User: The target is a TusA-related sulfurtransferase from Streptomyces.

Target sequence: MSAEPHADRAVHALIDAGGEPWSRVRPLLERRCQELPAASLIELHSSDPQVCEAVPGWCAGRGGVVTAHEERDGAALFWIRTPSARSEES

Starting antibody Fv, heavy (HC) and light (LC) chains each numbered sequentially: VH: DVQLQQSGAELVRPGASVKLSCKASGYTYTLYQNHWVKQTPVHGLEWIGAIYFYNGNTAYSQKFKGKATKTADKSSSTAYMELRSLTSEDSAVYYCTIRENFFTDLGYWGQGTLVTVSS VL: DIVMTQSPKSMSMSVGERVTLSCKASENVGNLLSWYQQKPEQSPKLLIYGASTRFTGVPDRFTGSGSATDFTLTLSSVQAEDLADYYCGQRLFGPYTFGAGTKLELK

In silico complex, binder last:
């Protein structure tokens, strides 16, 4: 696997969470990390402030990377690259 | 109010490719997401994927990765989907549909394009 | 993938009757559930999104309810123009998935 996979705006997986709370969104993100090959891209949409606040810390704790973050029409869009090495399963 | 006009029916041979188009009109703001949905009697409605007009990002159902390629032309408000290596399993009605904003769902649908793969 | 199960598969009704359609998700989708109507030879039309919010132009005889895994579409008084297939669909966890539909027929 290359050390730095090229992200060319393609999205491999989508989580369109609406206003779902972090307690619901966190397991979905963890499921994607287990399902997808290393260095894959997860696109997360959320309007919940606690989700939006938690995602960067969650990524840092798991070895993943928020590669982009946008806000649009009261919602946040996160692009998250899955870790190259497997992080702790939750 | 958004109207979606899809390209006409296609009759094609196995192994060929086809490029479908979907032009949005009646809209003065950047569209949020353009989606493609396949419909057959056997499998019903199947989501193929989405493209964002304003940044070109895409998502694909794993089932259709490699089969379908989506692009968009922002200047003409037109989305495209190319289906390659066609087989009889690809015979279907293909809809383009638009999700207008984050809080709604697939609210605007094109008329559908019938693709028939004759073998 | 999240499986959406609709029941009944079909029903025959008289004009003016109350109709209840069921949709069950294999996993908790919160309120990220929509209902679509498809008349013969037409594209789907969005009726309800967010489990209970009517889309623009949808008559108020259509009511969506439910959350998590169990959802209901109710027509309070069926009209002749309501002859169609009805689909539910979830958008929480990609791929977006749809039920197999319920066919509403008039006697």
């Amino acid at each position: 696997m290359s050390a730095e996979p090229h992200a060319d705006r393609a999205v491999h997986a989508l989580i369109d969470a609406g206003g779902e709370p972090w307690s619901r969104v966190r397991p979905l993100l963890e499921r994607r990390c287990q399902e997808l090959p290393a260095a894959s891209l997860i696109e997360l949409h959320s309007s919940d402030p606690q989700v939006c606040e938690a995602v960067p810390g969650w990524c840092a704790g798991r070895g993943g990377v928020v590669t982009a973050h946008e806000e649009r029409d009261g919602a946040a869009l996160f692009w998250i690259r899955t870790p190259s090495a497997r992080s702790e399963e939750s | 109010d958004v109207q979606l006009q899809q390209s006409g029916a296609e009759l094609v041979r196995p192994g060929a490719s086809v490029k479908l188009s979907c032009k949005a009109s009646g809209y003065t703001y950047t569209l949020y997401q353009n989606h493609w949905v396949k419909q057959t009697p056997v499998h019903g409605l199947e989501w193929i994927g989405a493209i964002y007009f304003y940044n070109g990002n895409t998502a694909y159902s794993q089932k259709f990765k490699g089969k379908a390629t989506k692009t968009a032309d922002k200047s003409s408000s037109t989305a495209y989907m190319e289906l390659r290596s066609l087989t009889s399993e690809d015979s279907a009605v293909y809809y383009c549909t638009i999700r207008e904003n984050f809080f709604t769902d697939l609210g605007y649908w094109g008329q559908g394009t019938l693709v028939t793969v004759s073998s | 993938d999240i499986v959406m199960t609709q029941s009944p598969k079909s029903m025959s009704m008289s004009v003016g009757e109350r109709v209840t359609l069921s949709c069950k998700a294999s996993e908790n989708v919160g309120n990220l559930l929509s209902w679509y109507q498809q008349k013969p030879e037409q594209s789907p039309k969005l009726l309800i999104y967010g489990a209970s919010t009517r889309f623009t132009g949808v008559p108020d005889r259509f009511t969506g309810s439910g959350s998590a895994t169990d959802f209901t579409l109710t027509l309070s008084s069926v009209q002749a123009e309501d002859l169609a297939d009805y689909y539910c669909g979830q958008r929480l966890f990609g791929p977006y998935t749809f039920g197999a539909g319920t066919k509403l027929e008039l006697k």

Expert: All structures and binding outcomes here are predictions from modelled complexes, not measurements.

User: The first round changes LC glutamate 27, which forms a salt bridge with target Arg31, to lysine. Any binding penalty?

Expert: Yes, a large predicted penalty, and no reliable pose emerges. Lysine probably turns attraction to Arg31 into repulsion. The starting antibody remains the working design.

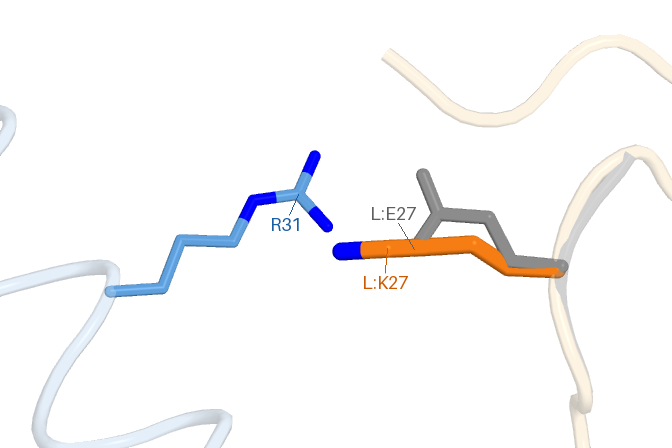
LC glutamate 27 to lysine near target Arg31, with the old side chain gray, the new orange and the target's residues blue. In every panel, a dashed line is a polar contact in that particular model; the discussion ignores those that don't recur across predictions.

User: Next come HC threonine 58 to valine, alanine 59 to tyrosine and phenylalanine 102 to leucine. Only Phe102 has steady contacts, with target Gly18, His45, Ser46, Ser47 and Ala75. Do these reduce affinity?

Expert: No, they raise predicted affinity, and all three enter the working design. HC Val58 makes backbone-to-backbone hydrogen bonds with target Arg9 and Val11 and touches Ala10. HC Tyr59 lies against target Val11, Leu14 and Glu43, hydrogen-bonding to the last. HC Leu102 meets target His45, Ala75 and Leu77, while HC Tyr54 loses target Arg72. The broader interface may explain the gain, though no replacement is isolated.

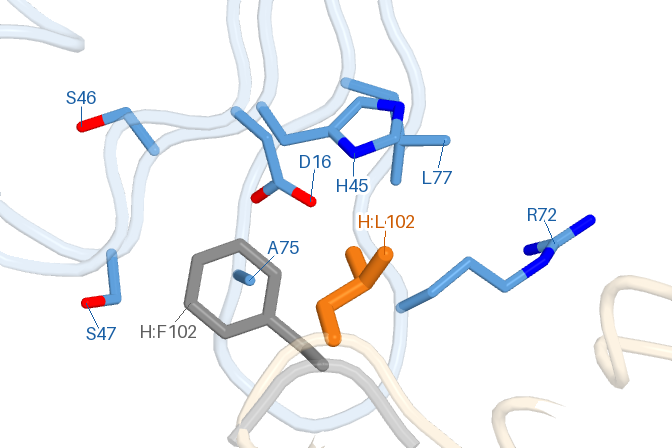
HC phenylalanine 102 to leucine, with target His45, Ala75 and Leu77.

User: Consider HC valine 58 to arginine, HC arginine 99 to tyrosine and LC leucine 92 to tyrosine. Val58 has those backbone bonds, Arg99 salt-bridges target Asp16, and Leu92 bonds to Asp16's backbone and touches target Ala17 and Leu28. Which binds more tightly, variant or working design?

Expert: The working design, by a wide predicted margin. The variant cannot be placed confidently. Losing the salt bridge or crowding LC position 92 could be responsible.

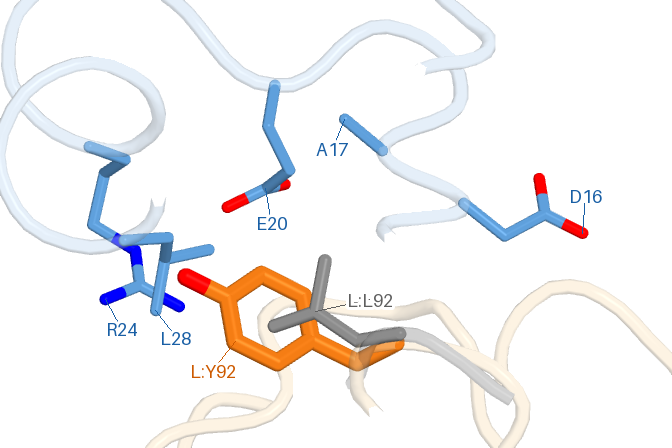
LC leucine 92 to tyrosine, with target Asp16, Ala17 and Leu28.

User: Describe the affinity change from LC leucine 92 to serine alone, starting from those same contacts.

Expert: Predicted affinity falls sharply, with no dependable pose. Serine could still make the backbone bond, so leucine's nonpolar packing probably matters.

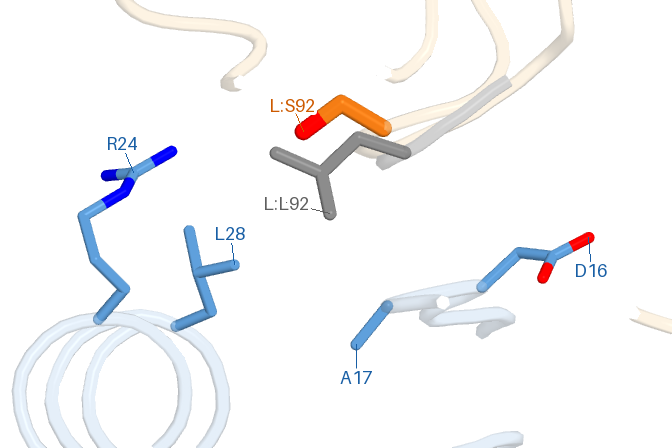
LC leucine 92 to serine, with target Asp16, Ala17 and Leu28.

User: Take HC tyrosine 59 to arginine, HC phenylalanine 103 to leucine and LC glutamate 27 to leucine. Tyr59 contacts target Val11, Leu14 and Glu43; Phe103 covers target Ser47, Asp73 and Gly74; Glu27 pairs with target Arg31. Is this a better binder?

Expert: No, it is predicted to be far worse, and its placement is uncertain. Lost tyrosine packing and the missing salt bridge are plausible causes.

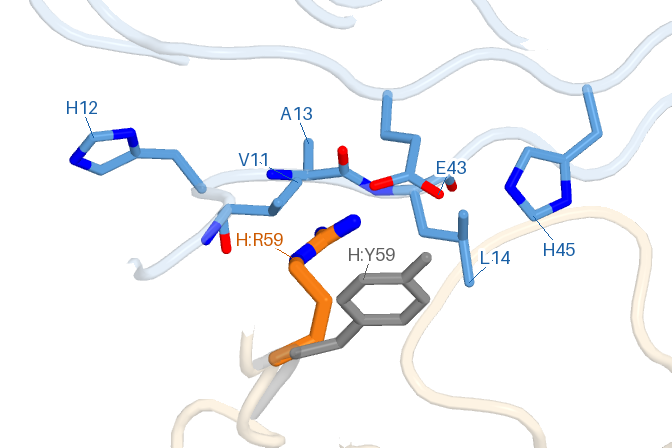
HC tyrosine 59 to arginine, with target Val11, Leu14 and Glu43.

User: Now HC asparagine 55 to tryptophan, HC phenylalanine 103 to threonine and LC glutamate 27 to serine. Asn55 grazes target His6 and Arg9; the others sit as just described. Does this hurt or help?

Expert: It hurts predicted binding greatly. The pose shifts, with HC Trp55 against target Glu70, Ala75, Ala76 and Leu77. HC Thr103 only brushes the target, LC Ser27 has no steady partner, and HC Val58 loses its backbone bonds. Tryptophan's new packing apparently cannot offset the losses.

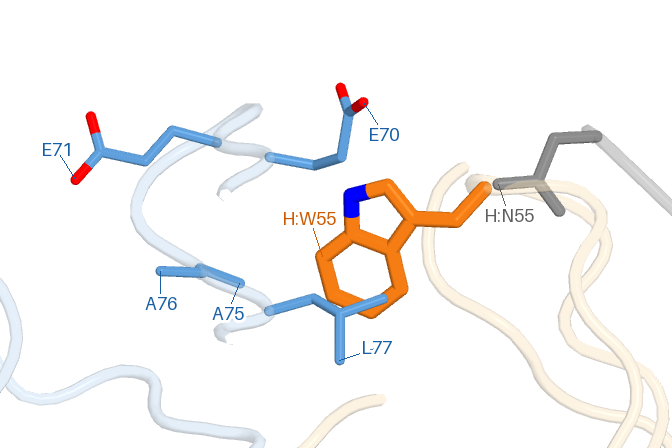
HC asparagine 55 to tryptophan, with target Glu70, Ala75, Ala76 and Leu77.

User: This round combines HC tyrosine 59 to arginine, LC valine 29 to arginine and LC tyrosine 96 to phenylalanine. Tyr59 sits as before, Val29 skims target Arg24, and Tyr96 touches target Leu14 and hydrogen-bonds to Asp16. Any penalty?

Expert: Yes, a heavy predicted one, without a trustworthy pose. Phenylalanine lacks the hydrogen-bonding hydroxyl, LC Arg29 may repel target Arg24, and HC Tyr59's ring is gone. Any of these could contribute.

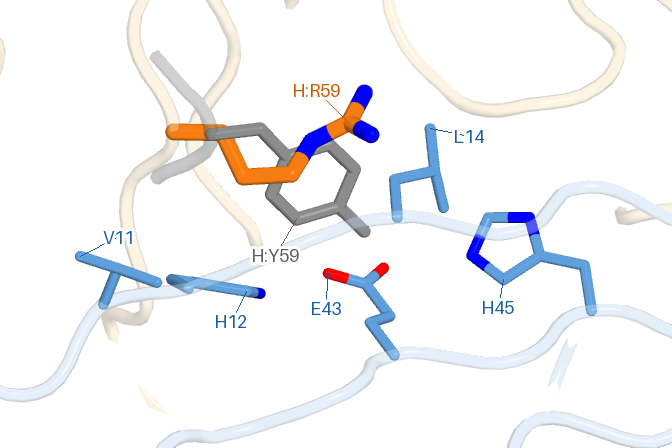
HC tyrosine 59 to arginine, with target Val11, His12, Leu14 and Glu43.

User: HC Asn57 touches and hydrogen-bonds to target Arg9. Does changing asparagine 57 to tyrosine reduce affinity?

Expert: No, it raises computed affinity and joins the working design. The tyrosine reaches target Pro5, Arg9, Val11, Leu41 and Trp79. HC Tyr52 also gains target Trp79, and HC Phe103 gains target Ala75. An aromatic ring likely covers this largely nonpolar patch better than a small amide.

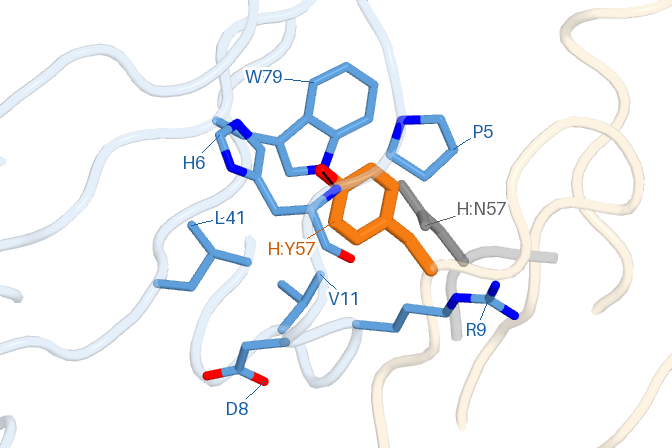
HC asparagine 57 to tyrosine, with target Arg9, Val11, Leu41 and Trp79.

User: LC Leu32 rests on target Ala17 and Glu20. Compare leucine 32 to alanine with the working design: which binds more tightly?

Expert: The working design is predicted to. Alanine merely grazes target Asp16, and LC Leu92 loses target Ala17, suggesting that leucine's bulk supports the local packing.

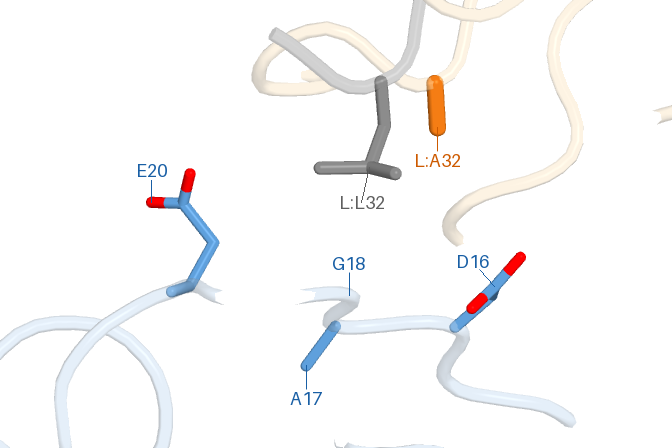
LC leucine 32 to alanine, with target Asp16, Ala17 and Glu20.

User: LC Asn31 lightly touches target Glu20. Describe the effect of asparagine 31 to tyrosine.

Expert: Predicted affinity drops steeply. Tyrosine keeps that faint contact, and HC Tyr52 loses a hydrogen bond to target His45. The contacts don't explain so large a drop.

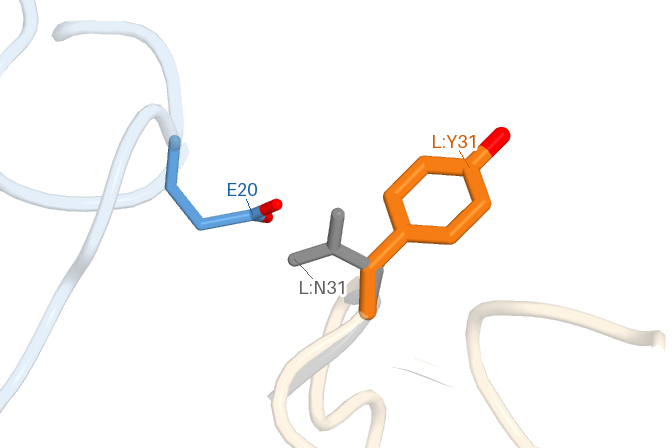
LC asparagine 31 to tyrosine, with target Glu20.

User: HC Gln33 hydrogen-bonds to target Glu43. Does glutamine 33 to histidine make a better binder?

Expert: Yes, by prediction, and the working design adopts it. Histidine keeps the bond, while HC Tyr52 trades hydrogen bonds with target Glu43 and His45 for ones with Glu70 and Arg72. The benefit may come through that rearrangement.

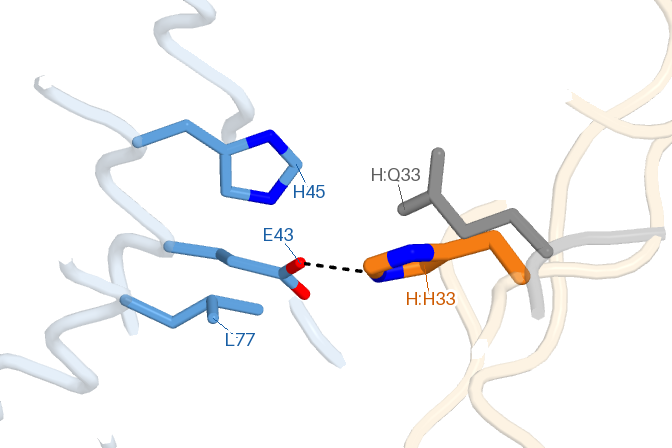
HC glutamine 33 to histidine, with target Glu43, His45 and Leu77.

User: HC Phe103 now lies against target Ser47, Asp73 and Ala75. Say whether phenylalanine 103 to valine hurts or helps.

Expert: Neither: predicted binding is similar, so phenylalanine stays. Valine makes no steady contact, suggesting the ring's packing adds little.

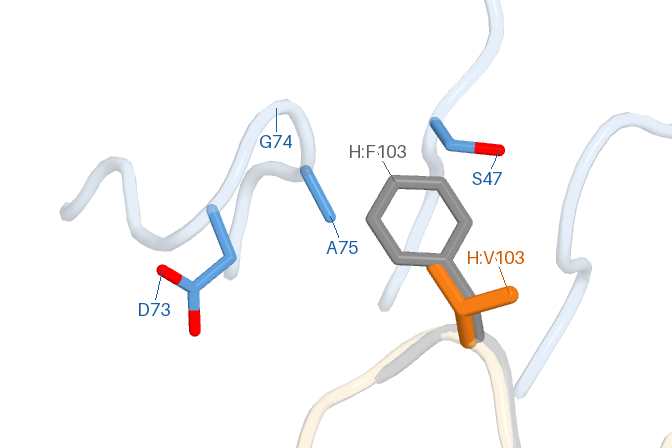
HC phenylalanine 103 to valine, with target Ser47, Asp73 and Ala75.

User: LC Leu92 still engages target Asp16, Ala17 and Leu28. Any penalty from leucine 92 to phenylalanine?

Expert: Yes, a severe predicted one. The new residue keeps those contacts and adds target Glu20 and Arg24, but LC Leu32 exchanges target Ala17 and Glu20 for Gly18, and HC Tyr52 loses packing against target Glu70. Since serine also fares poorly, the site seems to favor leucine's size and shape.

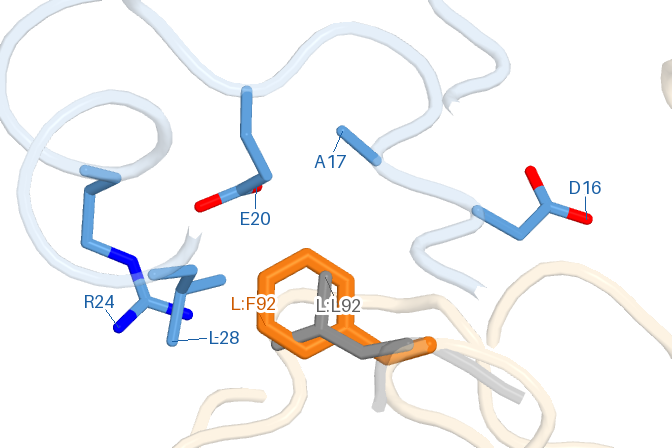
LC leucine 92 to phenylalanine, with target Ala17, Glu20, Arg24 and Leu28.

User: HC Tyr32 leans on target Arg72. Does tyrosine 32 to valine reduce affinity?

Expert: No, expected affinity stays about level, and tyrosine is retained. Valine has no steady partner, so that contact looks dispensable.

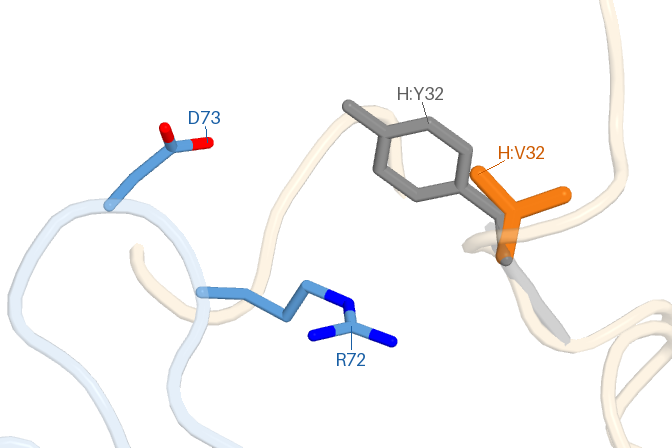
HC tyrosine 32 to valine, with target Arg72 and Asp73.

User: HC Phe103 still covers target Ser47, Asp73 and Ala75. Which binds more tightly, the phenylalanine 103 to leucine variant or the working design?

Expert: Neither; the predictions look equivalent, and the working design stands. Leucine only skims those residues, again suggesting a tolerant position.

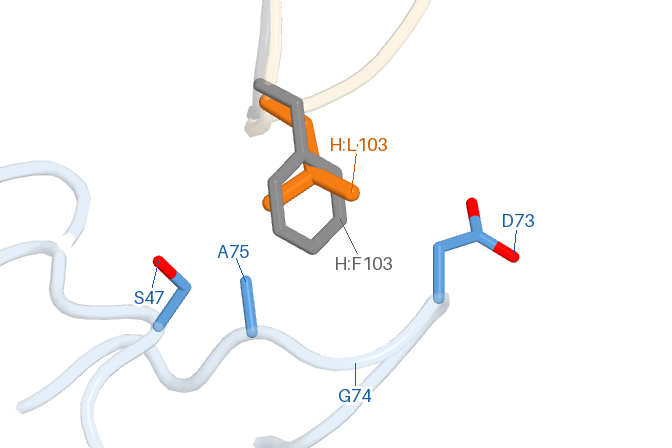
HC phenylalanine 103 to leucine, with target Ser47, Asp73 and Ala75.

User: Consider HC tyrosine 32 to lysine, LC glycine 30 to aspartate and LC glycine 94 to valine. Tyr32 touches target Arg72, Gly30 grazes target Glu20 and Arg24, and Gly94's backbone hydrogen-bonds to target Leu14 and Arg32. How does affinity change?

Expert: Predicted affinity plunges, leaving no convincing pose. Valine may disturb a backbone shape that glycine allows, while lysine could repel target Arg72 and aspartate target Glu20. These effects cannot be separated.

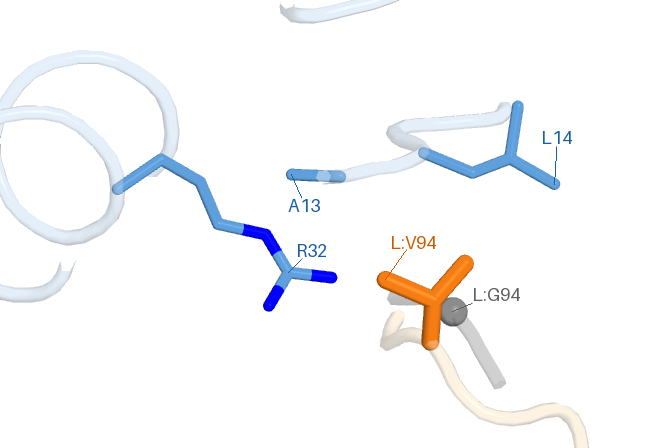
LC glycine 94 to valine, with target Ala13, Leu14 and Arg32.

User: Which design is best overall?

Expert: The working design, predicted to bind far better than the start. It carries HC glutamine 33 to histidine, asparagine 57 to tyrosine, threonine 58 to valine, alanine 59 to tyrosine and phenylalanine 102 to leucine, with the LC unchanged.

Final sequence: VH: DVQLQQSGAELVRPGASVKLSCKASGYTYTLYHNHWVKQTPVHGLEWIGAIYFYNGYVYYSQKFKGKATKTADKSSSTAYMELRSLTSEDSAVYYCTIRENLFTDLGYWGQGTLVTVSS VL: DIVMTQSPKSMSMSVGERVTLSCKASENVGNLLSWYQQKPEQSPKLLIYGASTRFTGVPDRFTGSGSATDFTLTLSSVQAEDLADYYCGQRLFGPYTFGAGTKLELK

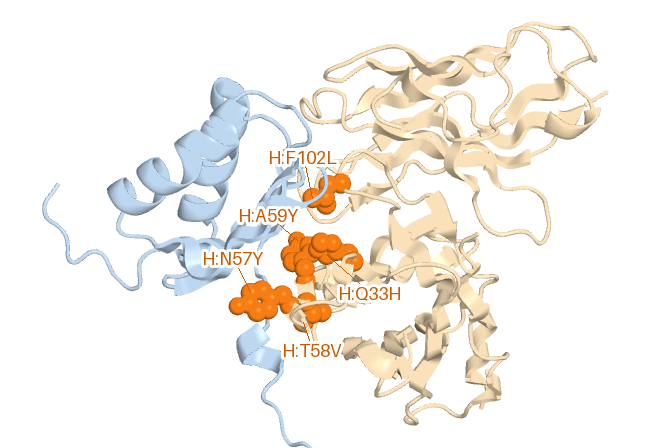
The final complex, target pale blue and binder pale orange, with side chains that differ from the start as orange spheres.

User: What does this target want from a binder?

Expert: On the LC, the predictions favor acidic Glu27 opposite target Arg31, and medium-sized nonpolar leucines at 32 and 92 around target Ala17. The best model also surrounds target Asp16 with HC Arg99, LC Arg91 and LC Tyr96, and retains LC Phe93's packing and LC Gly94's backbone bonds, though none of these is tested alone.

On the HC, they favor aromatic Tyr57 over target Val11, Leu41 and Trp79, hydrogen-bonding His33 at target Glu43, and Val58, Tyr59 and Leu102 as a group. HC positions 32 and 103 tolerate smaller nonpolar side chains.

The predictions argue against reversing the charge at LC 27, shrinking LC Leu32, putting tyrosine at LC 31, or making LC 92 small and polar or aromatic, even when a ring adds contacts.